Student: The target is a bacterial YchJ family protein, possibly just one domain of it. The site spans helices, a stretch of strands and an adjoining loop, and the binder is an antibody Fv, numbered sequentially along each chain.

Target: MTNHCYCGNNGSFAQCCEPLIRTAKKPLTPEQLMRSRYSAYSTGNAQYLLDTLAPEKRQLDEKAKIQQTIDSTKWIGLKIVSTEFDDSKPNQGSVEFVAFYQENGIQQLHECSRFIKQDSHWFYLDGEHLPPIKIGRNDRCFCNSGKKYKKCHGN

Starting design: VH: QVQLVQSGAEVKKPGSSVKVSCKASGGTYKHIIDSWVRQAPGQGLEYLGYIFPTYDITRYNQKFKGRVTITADKSTSTAYMELSSLRSEDTAVYYCAREVYESLTQPGRYYWGQGTMVTVSS VL: DVVMTQSPLSLPVTLGQPASISCRSSQSVVTFFGNTYLYWFQQRPGQSPRRLIYKVSNRDSGVPDRFSGSGSGTDFTLKISRVEAEDVGVYYCMQKLHSPYTFGQGTKLEIK

Predicted complex (target, then binder):
Amino acid sequence: MTNHCYCGNNGSFAQCCEPLIRTAKKPLTPEQLMRSRYSAYSTGNAQYLLDTLAPEKRQLDEKAKIQQTIDSTKWIGLKIVSTEFDDSKPNQGSVEFVAFYQENGIQQLHECSRFIKQDSHWFYLDGEHLPPIKIGRNDRCFCNSGKKYKKCHGN
Amino acid sequence: QVQLVQSGAEVKKPGSSVKVSCKASGGTYKHIIDSWVRQAPGQGLEYLGYIFPTYDITRYNQKFKGRVTITADKSTSTAYMELSSLRSEDTAVYYCAREVYESLTQPGRYYWGQGTMVTVSS
Amino acid sequence: DVVMTQSPLSLPVTLGQPASISCRSSQSVVTFFGNTYLYWFQQRPGQSPRRLIYKVSNRDSGVPDRFSGSGSGTDFTLKISRVEAEDVGVYYCMQKLHSPYTFGQGTKLEIK
């Protein structure tokens, strides 16, 4: 097992996202939910992704659409750019992230995602697609290797 | 709210360059994306590219790469689009558009400048 | 580039009657997290475009409720339930997922 979760946090998958995906344990923050949803995409748990999508966003064929994404996408890293939480709106939050995937080279999904809390559970609501970001040559690589970008995926 | 004011109309000869400005007023935002779109007379909308000043990223439609340059001056809240090696088919109205995010919990808002007519004639 | 194809390109409508404009993309415009970045813009004669609908079906601020958007995958529709004189203009769909962002050809709505 690796020393990092799929989501890039320190600690193994078993210590980070797996309890959130495979047990009754609940994400406590929008960021924790986002990281667990990324890990669920990486490990192929379509039911967790459906259950953590806001109920009003679920279409009749939603699980099948989620499964197609799982089957067609090779995830290679996650970077959390920022999180925002307004104490005056305790049931809302957002996470800006870049998810990296392999498709004829390295690709980015840059999104600012909204999250809502309903009945003490956080749900993914939707997001706004943003342009790709510049990764600095001396930044830590997004793949959890521990190497600088220039000595890993940026070479 | 946000208002975008573009520089005035220009008449240019083939082979020259034009630089259109787009000055924004109305608030400060965490994320701002400035896009440029053109519309030839009687034609539809065509996307040229954008600048994302927060991350110092500029992307161009490949059709225009090598001729178009998009820049921004954050201190004056002004974006610029320069098109070089002008041709008669570059005759169009050039629009700037700004996408702003006041809060990550809200959808972004999309604003347009009034357009700048650029006429390229010999 | 992703090609956005609108139909019809010219749409004469009797005042007060419904109008429907379709838009088809050459590739999916849905992110793998489930968001669909399909937008509708209106350009009245002599004016700059304005956004009407964002992410398929959400009306922008100040847009009358007679405008509605729908669709999924690659097939999308803008509907006007009862056309008014102020609705004259050109309507564009736009995808904002794949670089470069692309517009449809436009649908010119006229009162006949």

How does this design sit on the site?

Tutor: Every structure and binding effect here is computed, not measured. Light-chain CDR1 sets Phe32 and Phe33 against a hydrophobic patch around target Trp75 and Leu109, while its Asn35 and Tyr37 hydrogen bond to the target backbone around Gly127. The heavy chain covers the strands near target Glu96 and the loop around target Pro131.

Student: What's the verdict on heavy-chain phenylalanine 52 to leucine with heavy-chain glutamine 106 to glutamate?

Tutor: Unfavourable, with weaker predicted binding, so the start remains the incumbent. Heavy-chain Phe52 rests on target Pro131, and heavy-chain Gln106 only grazes target Arg114. The variant has no reliable pose, so its contacts are unknown. Aromatic rings stack well on proline, and losing one may hurt, but the two edits cannot be separated.

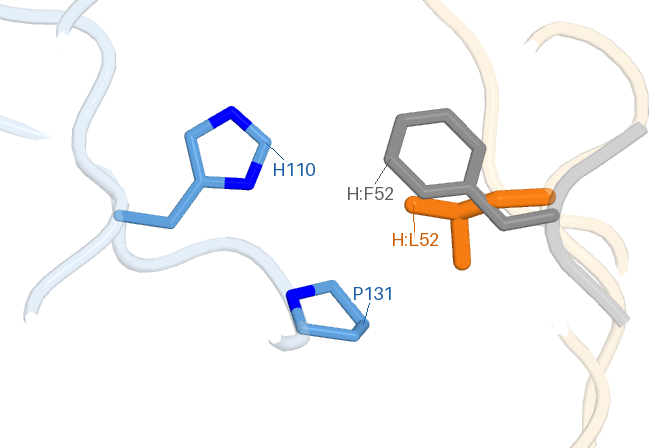
Heavy-chain phenylalanine 52 to leucine, with the old side chain gray, the new one orange, and target His110 and Pro131 blue. These views use one predicted model apiece and draw its polar contacts as dashes; the text counts only contacts that most of the models share.

Student: Is the light-chain glycine 34 to leucine variant predicted to bind more strongly or more weakly than the incumbent?

Tutor: Neither, it is about on par, and the edit is not kept. This CDR1 glycine has no consistent contact. Leucine reaches target Glu62 on a helix, while light-chain Lys55 loses its salt bridge to target Asp126. The gain and loss may offset each other.

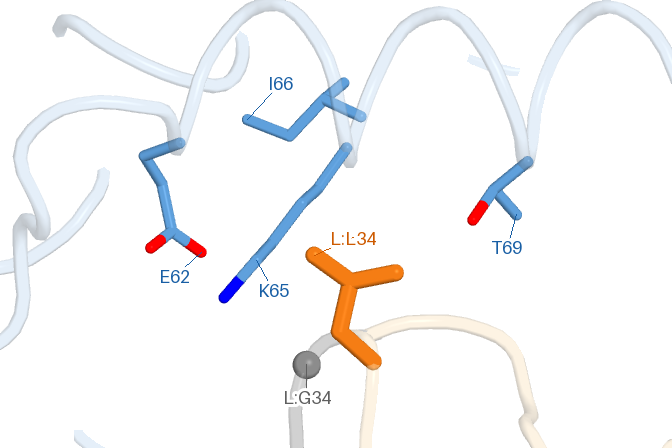
Light-chain glycine 34 to leucine, beside target Glu62, Lys65, Ile66 and Thr69.

Student: How do light-chain asparagine 35 to tryptophan and light-chain lysine 96 to histidine together affect predicted affinity?

Tutor: It falls sharply, and both are dropped. Light-chain Asn35 lies against target Gly127, hydrogen bonding to its backbone and to target Tyr124. Light-chain Lys96, in CDR3, makes a backbone hydrogen bond to target His129. The variant cannot be placed with confidence. Tryptophan may be too bulky for that close polar fit, though this pair alone cannot assign blame.

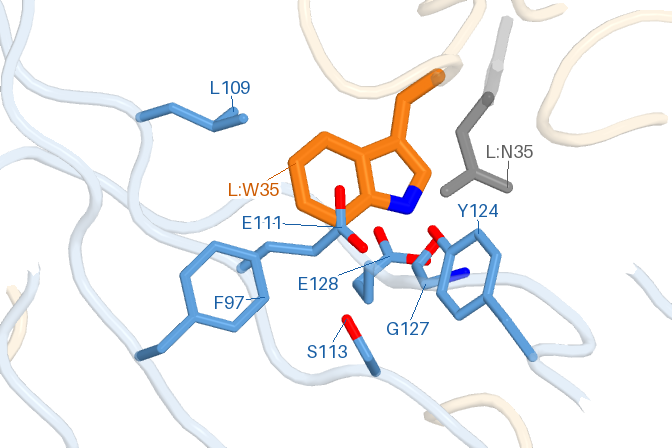
Light-chain asparagine 35 to tryptophan, laid onto the earlier design's pose near target Glu111, Tyr124 and Gly127.

Student: What's the verdict on light-chain lysine 96 to threonine?

Tutor: Neutral. Predicted binding is essentially unchanged, and lysine stays. Threonine preserves the hydrogen bond to target His129, as suits a bond made by the main chain, and light-chain Lys55 picks up contact with target Glu128. The lysine side chain at position 96 seems to add little.

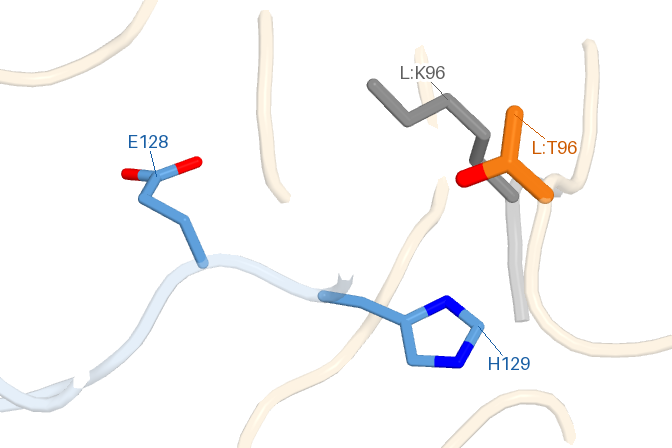
Light-chain lysine 96 to threonine, with target Glu128 and His129.

Student: Is the light-chain asparagine 35 to tyrosine variant a stronger or weaker predicted binder than the incumbent?

Tutor: Much weaker, so asparagine remains. No dependable pose emerges, and here a single edit is responsible. A small amide can both donate and accept hydrogen bonds in the space by target Tyr124 and Gly127. A large ring probably cannot fit there, which would also account for the tryptophan variant.

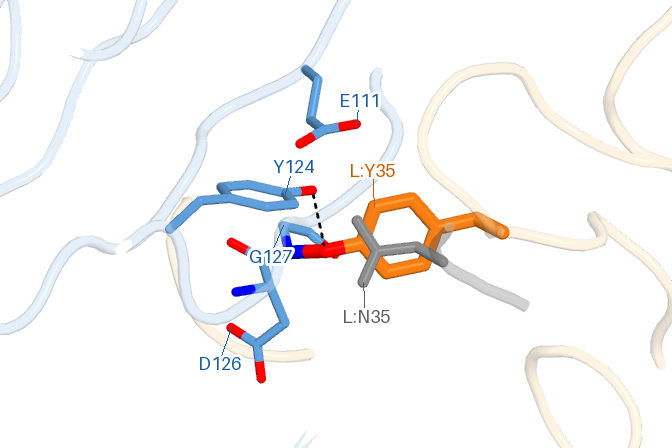
Light-chain asparagine 35 to tyrosine, with target Glu111, Tyr124, Asp126 and Gly127.

Student: Evaluate the effect of light-chain phenylalanine 32 to proline.

Tutor: Predicted affinity increases, and this becomes the incumbent. The phenylalanine touches target Thr69, Trp75, Tyr101 and Leu109, with a backbone hydrogen bond to target Tyr41. Proline keeps Trp75 and Tyr101, and its backbone bonds to Thr69 instead. Its compact, rigid ring may help seat the loop at the patch's edge. Farther away, heavy-chain Phe52 gains target His110, heavy-chain Tyr101 gains target Cys112, and heavy-chain Leu104 trades that cysteine for target Phe85.

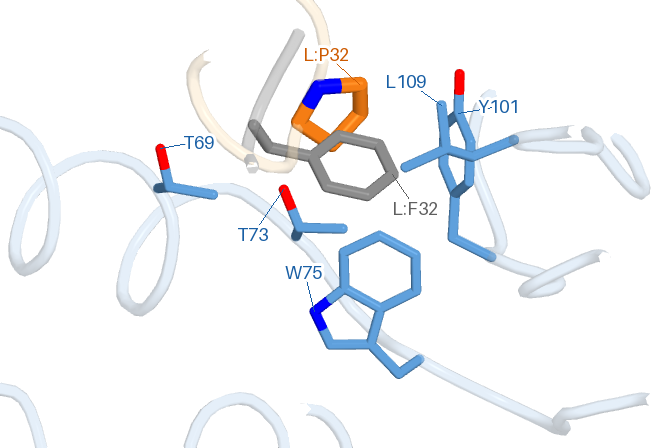
Light-chain phenylalanine 32 to proline, among target Thr69, Thr73, Trp75, Tyr101 and Leu109.

Student: What's the verdict on heavy-chain tyrosine 101 to aspartate with light-chain phenylalanine 33 to isoleucine?

Tutor: Unfavourable, with weaker modelled binding, and neither is kept. The tyrosine, in heavy-chain CDR3, lies against target Cys112, Glu128 and Leu130. Aspartate finds no lasting partner, perhaps because Glu128 repels it. Light-chain Phe33 nestles among target Met34, Tyr41, Trp75, Phe97 and Leu109, whereas the shorter isoleucine gives up Met34, Phe97 and a backbone bond to Tyr41. Either loss could matter. New contacts, including a salt bridge from heavy-chain Lys30 to target Glu84, do not compensate.

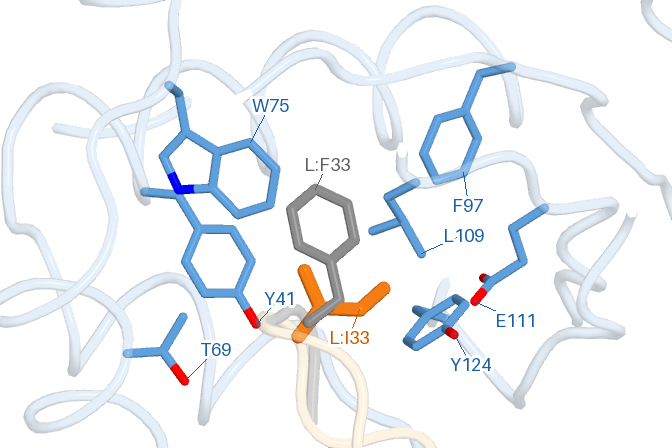
Light-chain phenylalanine 33 to isoleucine, with target Tyr41, Trp75, Phe97 and Leu109.

Student: With light-chain phenylalanine 33 to methionine and light-chain glycine 34 to leucine, is predicted binding stronger or weaker?

Tutor: Much stronger, and both join light-chain Pro32 in the incumbent. Flexible methionine reaches the same pocket residues as phenylalanine, though without the backbone bond to target Tyr41. Leucine lies along target Lys65, Ile66 and Thr69, covering helix surface that glycine leaves bare. Heavy-chain His31 and Ser103 gain hydrogen bonds to target Glu96 and Glu84 respectively, while the heavy-chain contacts that arrived with proline disappear. Leucine alone is neutral beside the original phenylalanines, so its value may depend on its neighbours, and the credit belongs to the pair.

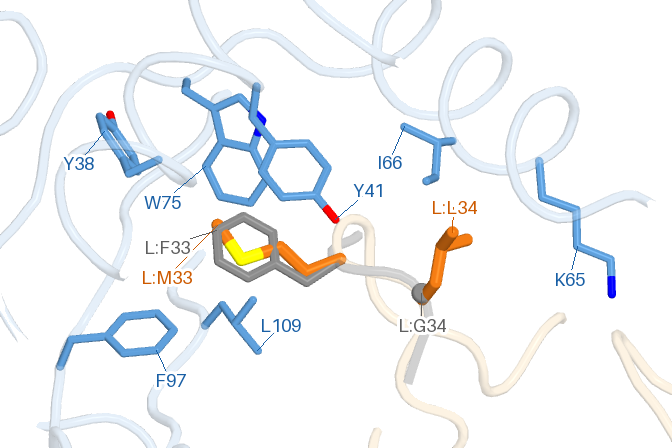
Light-chain phenylalanine 33 to methionine and glycine 34 to leucine, with target Tyr41, Lys65, Ile66, Trp75 and Phe97.

Student: Evaluate the effect of heavy-chain tyrosine 55 to leucine.

Tutor: Computed affinity decreases, so tyrosine stays. From CDR2, its ring meets target Val81, His110 and Ile133, and it hydrogen bonds to target Glu96. Leucine retains only Ile133. This spot appears to suit a long aromatic side chain with a polar tip.

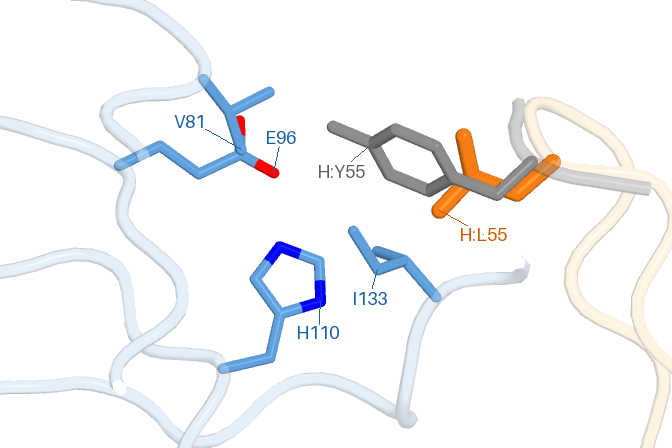
Heavy-chain tyrosine 55 to leucine, with target Val81, Glu96, His110 and Ile133.

Student: What's the verdict on heavy-chain serine 103 to alanine?

Tutor: Neutral. Expected binding is about the same, and the incumbent stands. The CDR3 serine hydrogen bonds to target Glu84, while alanine merely brushes target Ser94 and Cys112. Among other shifts, heavy-chain His31 lets go of target Glu96, and heavy-chain Gly108 gains a backbone bond to target Glu128. The serine's bond seems dispensable or readily offset.

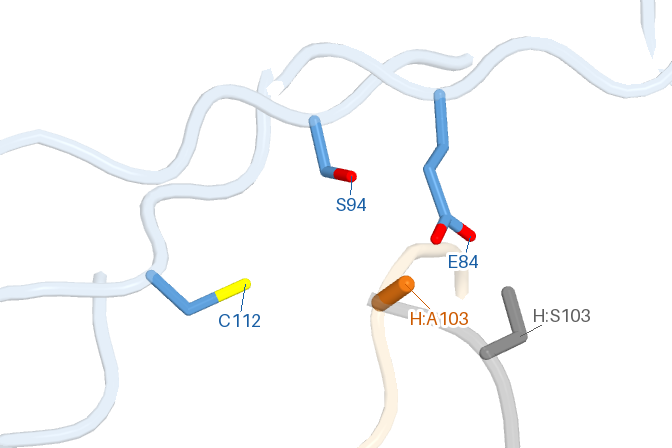
Heavy-chain serine 103 to alanine, near target Glu84, Ser94 and Cys112.

Student: Does light-chain proline 32 to phenylalanine, restoring the starting residue, give a stronger or weaker predicted binder?

Tutor: Much weaker, so proline is retained. Proline sits by target Thr73, Trp75 and Tyr101, with its backbone bonded to target Thr69. Phenylalanine instead enters the pocket of target Met34, Tyr38, Tyr41, Trp75, Phe97, Ala99 and Leu109. Light-chain Met33 then loses target Trp75 and Leu109, and light-chain Leu34 loses target Thr69. The ring apparently competes with methionine for the pocket, burying itself at the loop's expense.

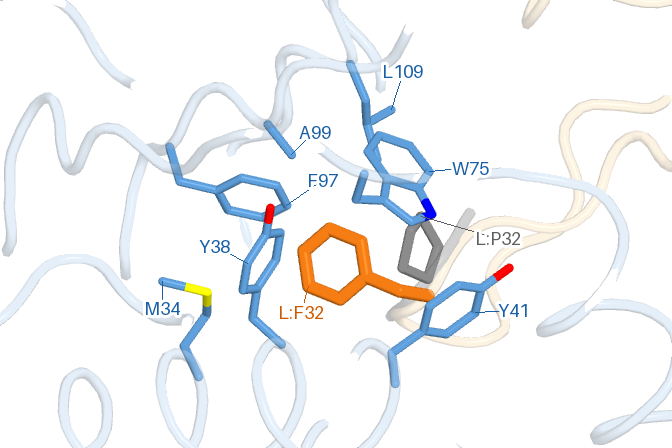
Light-chain proline 32 to phenylalanine, with the old binder laid onto the new pose near target Met34, Tyr41, Trp75 and Phe97.

Student: Evaluate heavy-chain isoleucine 33 to valine together with heavy-chain phenylalanine 52 to methionine.

Tutor: Predicted affinity decreases, and both are discarded. Both positions touch target Pro131 before and after, and the only loss is between heavy-chain Tyr55 and target Val81, so the contacts explain little. Both variants lacking heavy-chain Phe52 fare worse, suggesting its ring matters, but neither isolates it.

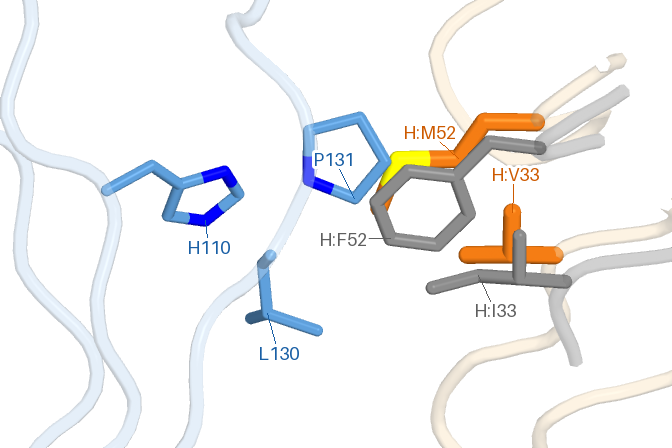
Heavy-chain isoleucine 33 to valine and phenylalanine 52 to methionine, with target His110, Leu130 and Pro131.

Student: What's the verdict on heavy-chain isoleucine 57 to tyrosine?

Tutor: Neutral, with no clear change in modelled binding, so isoleucine stays. This CDR2 position swaps target Ile133 for target Pro132, and heavy-chain Phe52 regains target His110. It looks like an even exchange along the target loop.

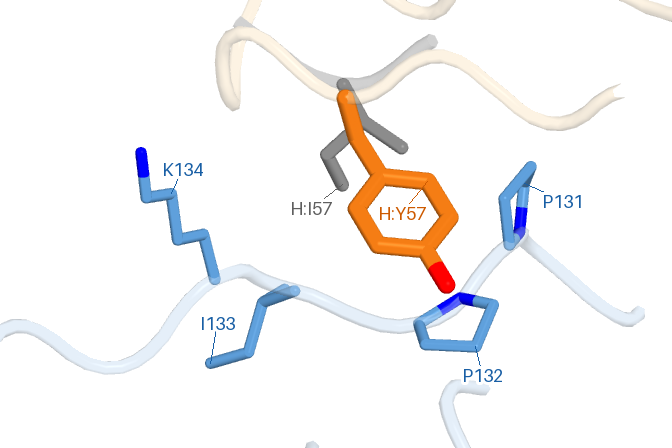
Heavy-chain isoleucine 57 to tyrosine, along target Pro131, Pro132, Ile133 and Lys134.

Student: Is the heavy-chain tyrosine 101 to leucine variant a stronger or weaker predicted binder than the incumbent?

Tutor: Stronger, and it takes over. Tyrosine touches target Glu128 and Leu130, and leucine keeps both while adding target Cys112. Since aspartate makes no stable contact here, the position seems to favour nonpolar packing without needing a ring. Tyrosine also reaches Cys112 in an earlier incumbent, so shape may matter more than that contact alone.

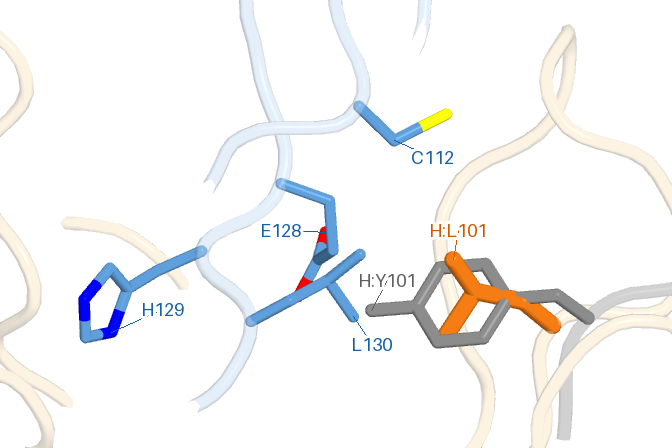
Heavy-chain tyrosine 101 to leucine, with target Cys112, Glu128, His129 and Leu130.

Student: Which design ranks highest overall?

Tutor: The one carrying light-chain Pro32, Met33 and Leu34 with heavy-chain Leu101. It is predicted to bind far better than the start, with a confidently modelled interface.

Final design: VH: QVQLVQSGAEVKKPGSSVKVSCKASGGTYKHIIDSWVRQAPGQGLEYLGYIFPTYDITRYNQKFKGRVTITADKSTSTAYMELSSLRSEDTAVYYCAREVLESLTQPGRYYWGQGTMVTVSS VL: DVVMTQSPLSLPVTLGQPASISCRSSQSVVTPMLNTYLYWFQQRPGQSPRRLIYKVSNRDSGVPDRFSGSGSGTDFTLKISRVEAEDVGVYYCMQKLHSPYTFGQGTKLEIK

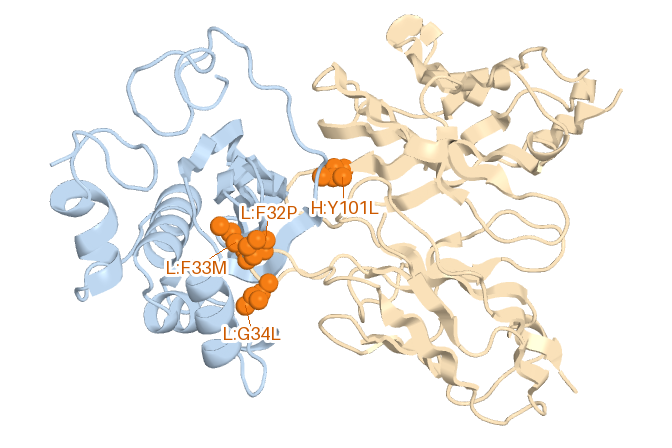
The whole final complex, with the target pale blue, the binder pale orange, and side chains that differ from the start as orange spheres.

Student: What does this target want from a binder?

Tutor: The predictions favour a light-chain CDR1 whose residues fit together: proline at 32 on the pocket's rim, methionine at 33 inside by target Trp75 and Phe97, and leucine at 34 against the helix. Beside them, small, polar light-chain Asn35 hydrogen bonds to target Glu111 and Tyr124 in the final model.

On the heavy chain, they favour tyrosine at 55 for packing and its bond to target Glu96, leucine at 101 by target Cys112 and Leu130, and, less certainly, Ile33 and Phe52 around target Pro131. Heavy-chain 57 and 103 tolerate the replacements tried, and light-chain 96 accepts threonine.

They disfavour a large ring at light-chain 35, a phenylalanine at light-chain 32 competing for the pocket, and leucine at heavy-chain 55. On paired evidence only, they also argue against an acid at heavy-chain 101 or a short, branched side chain at light-chain 33.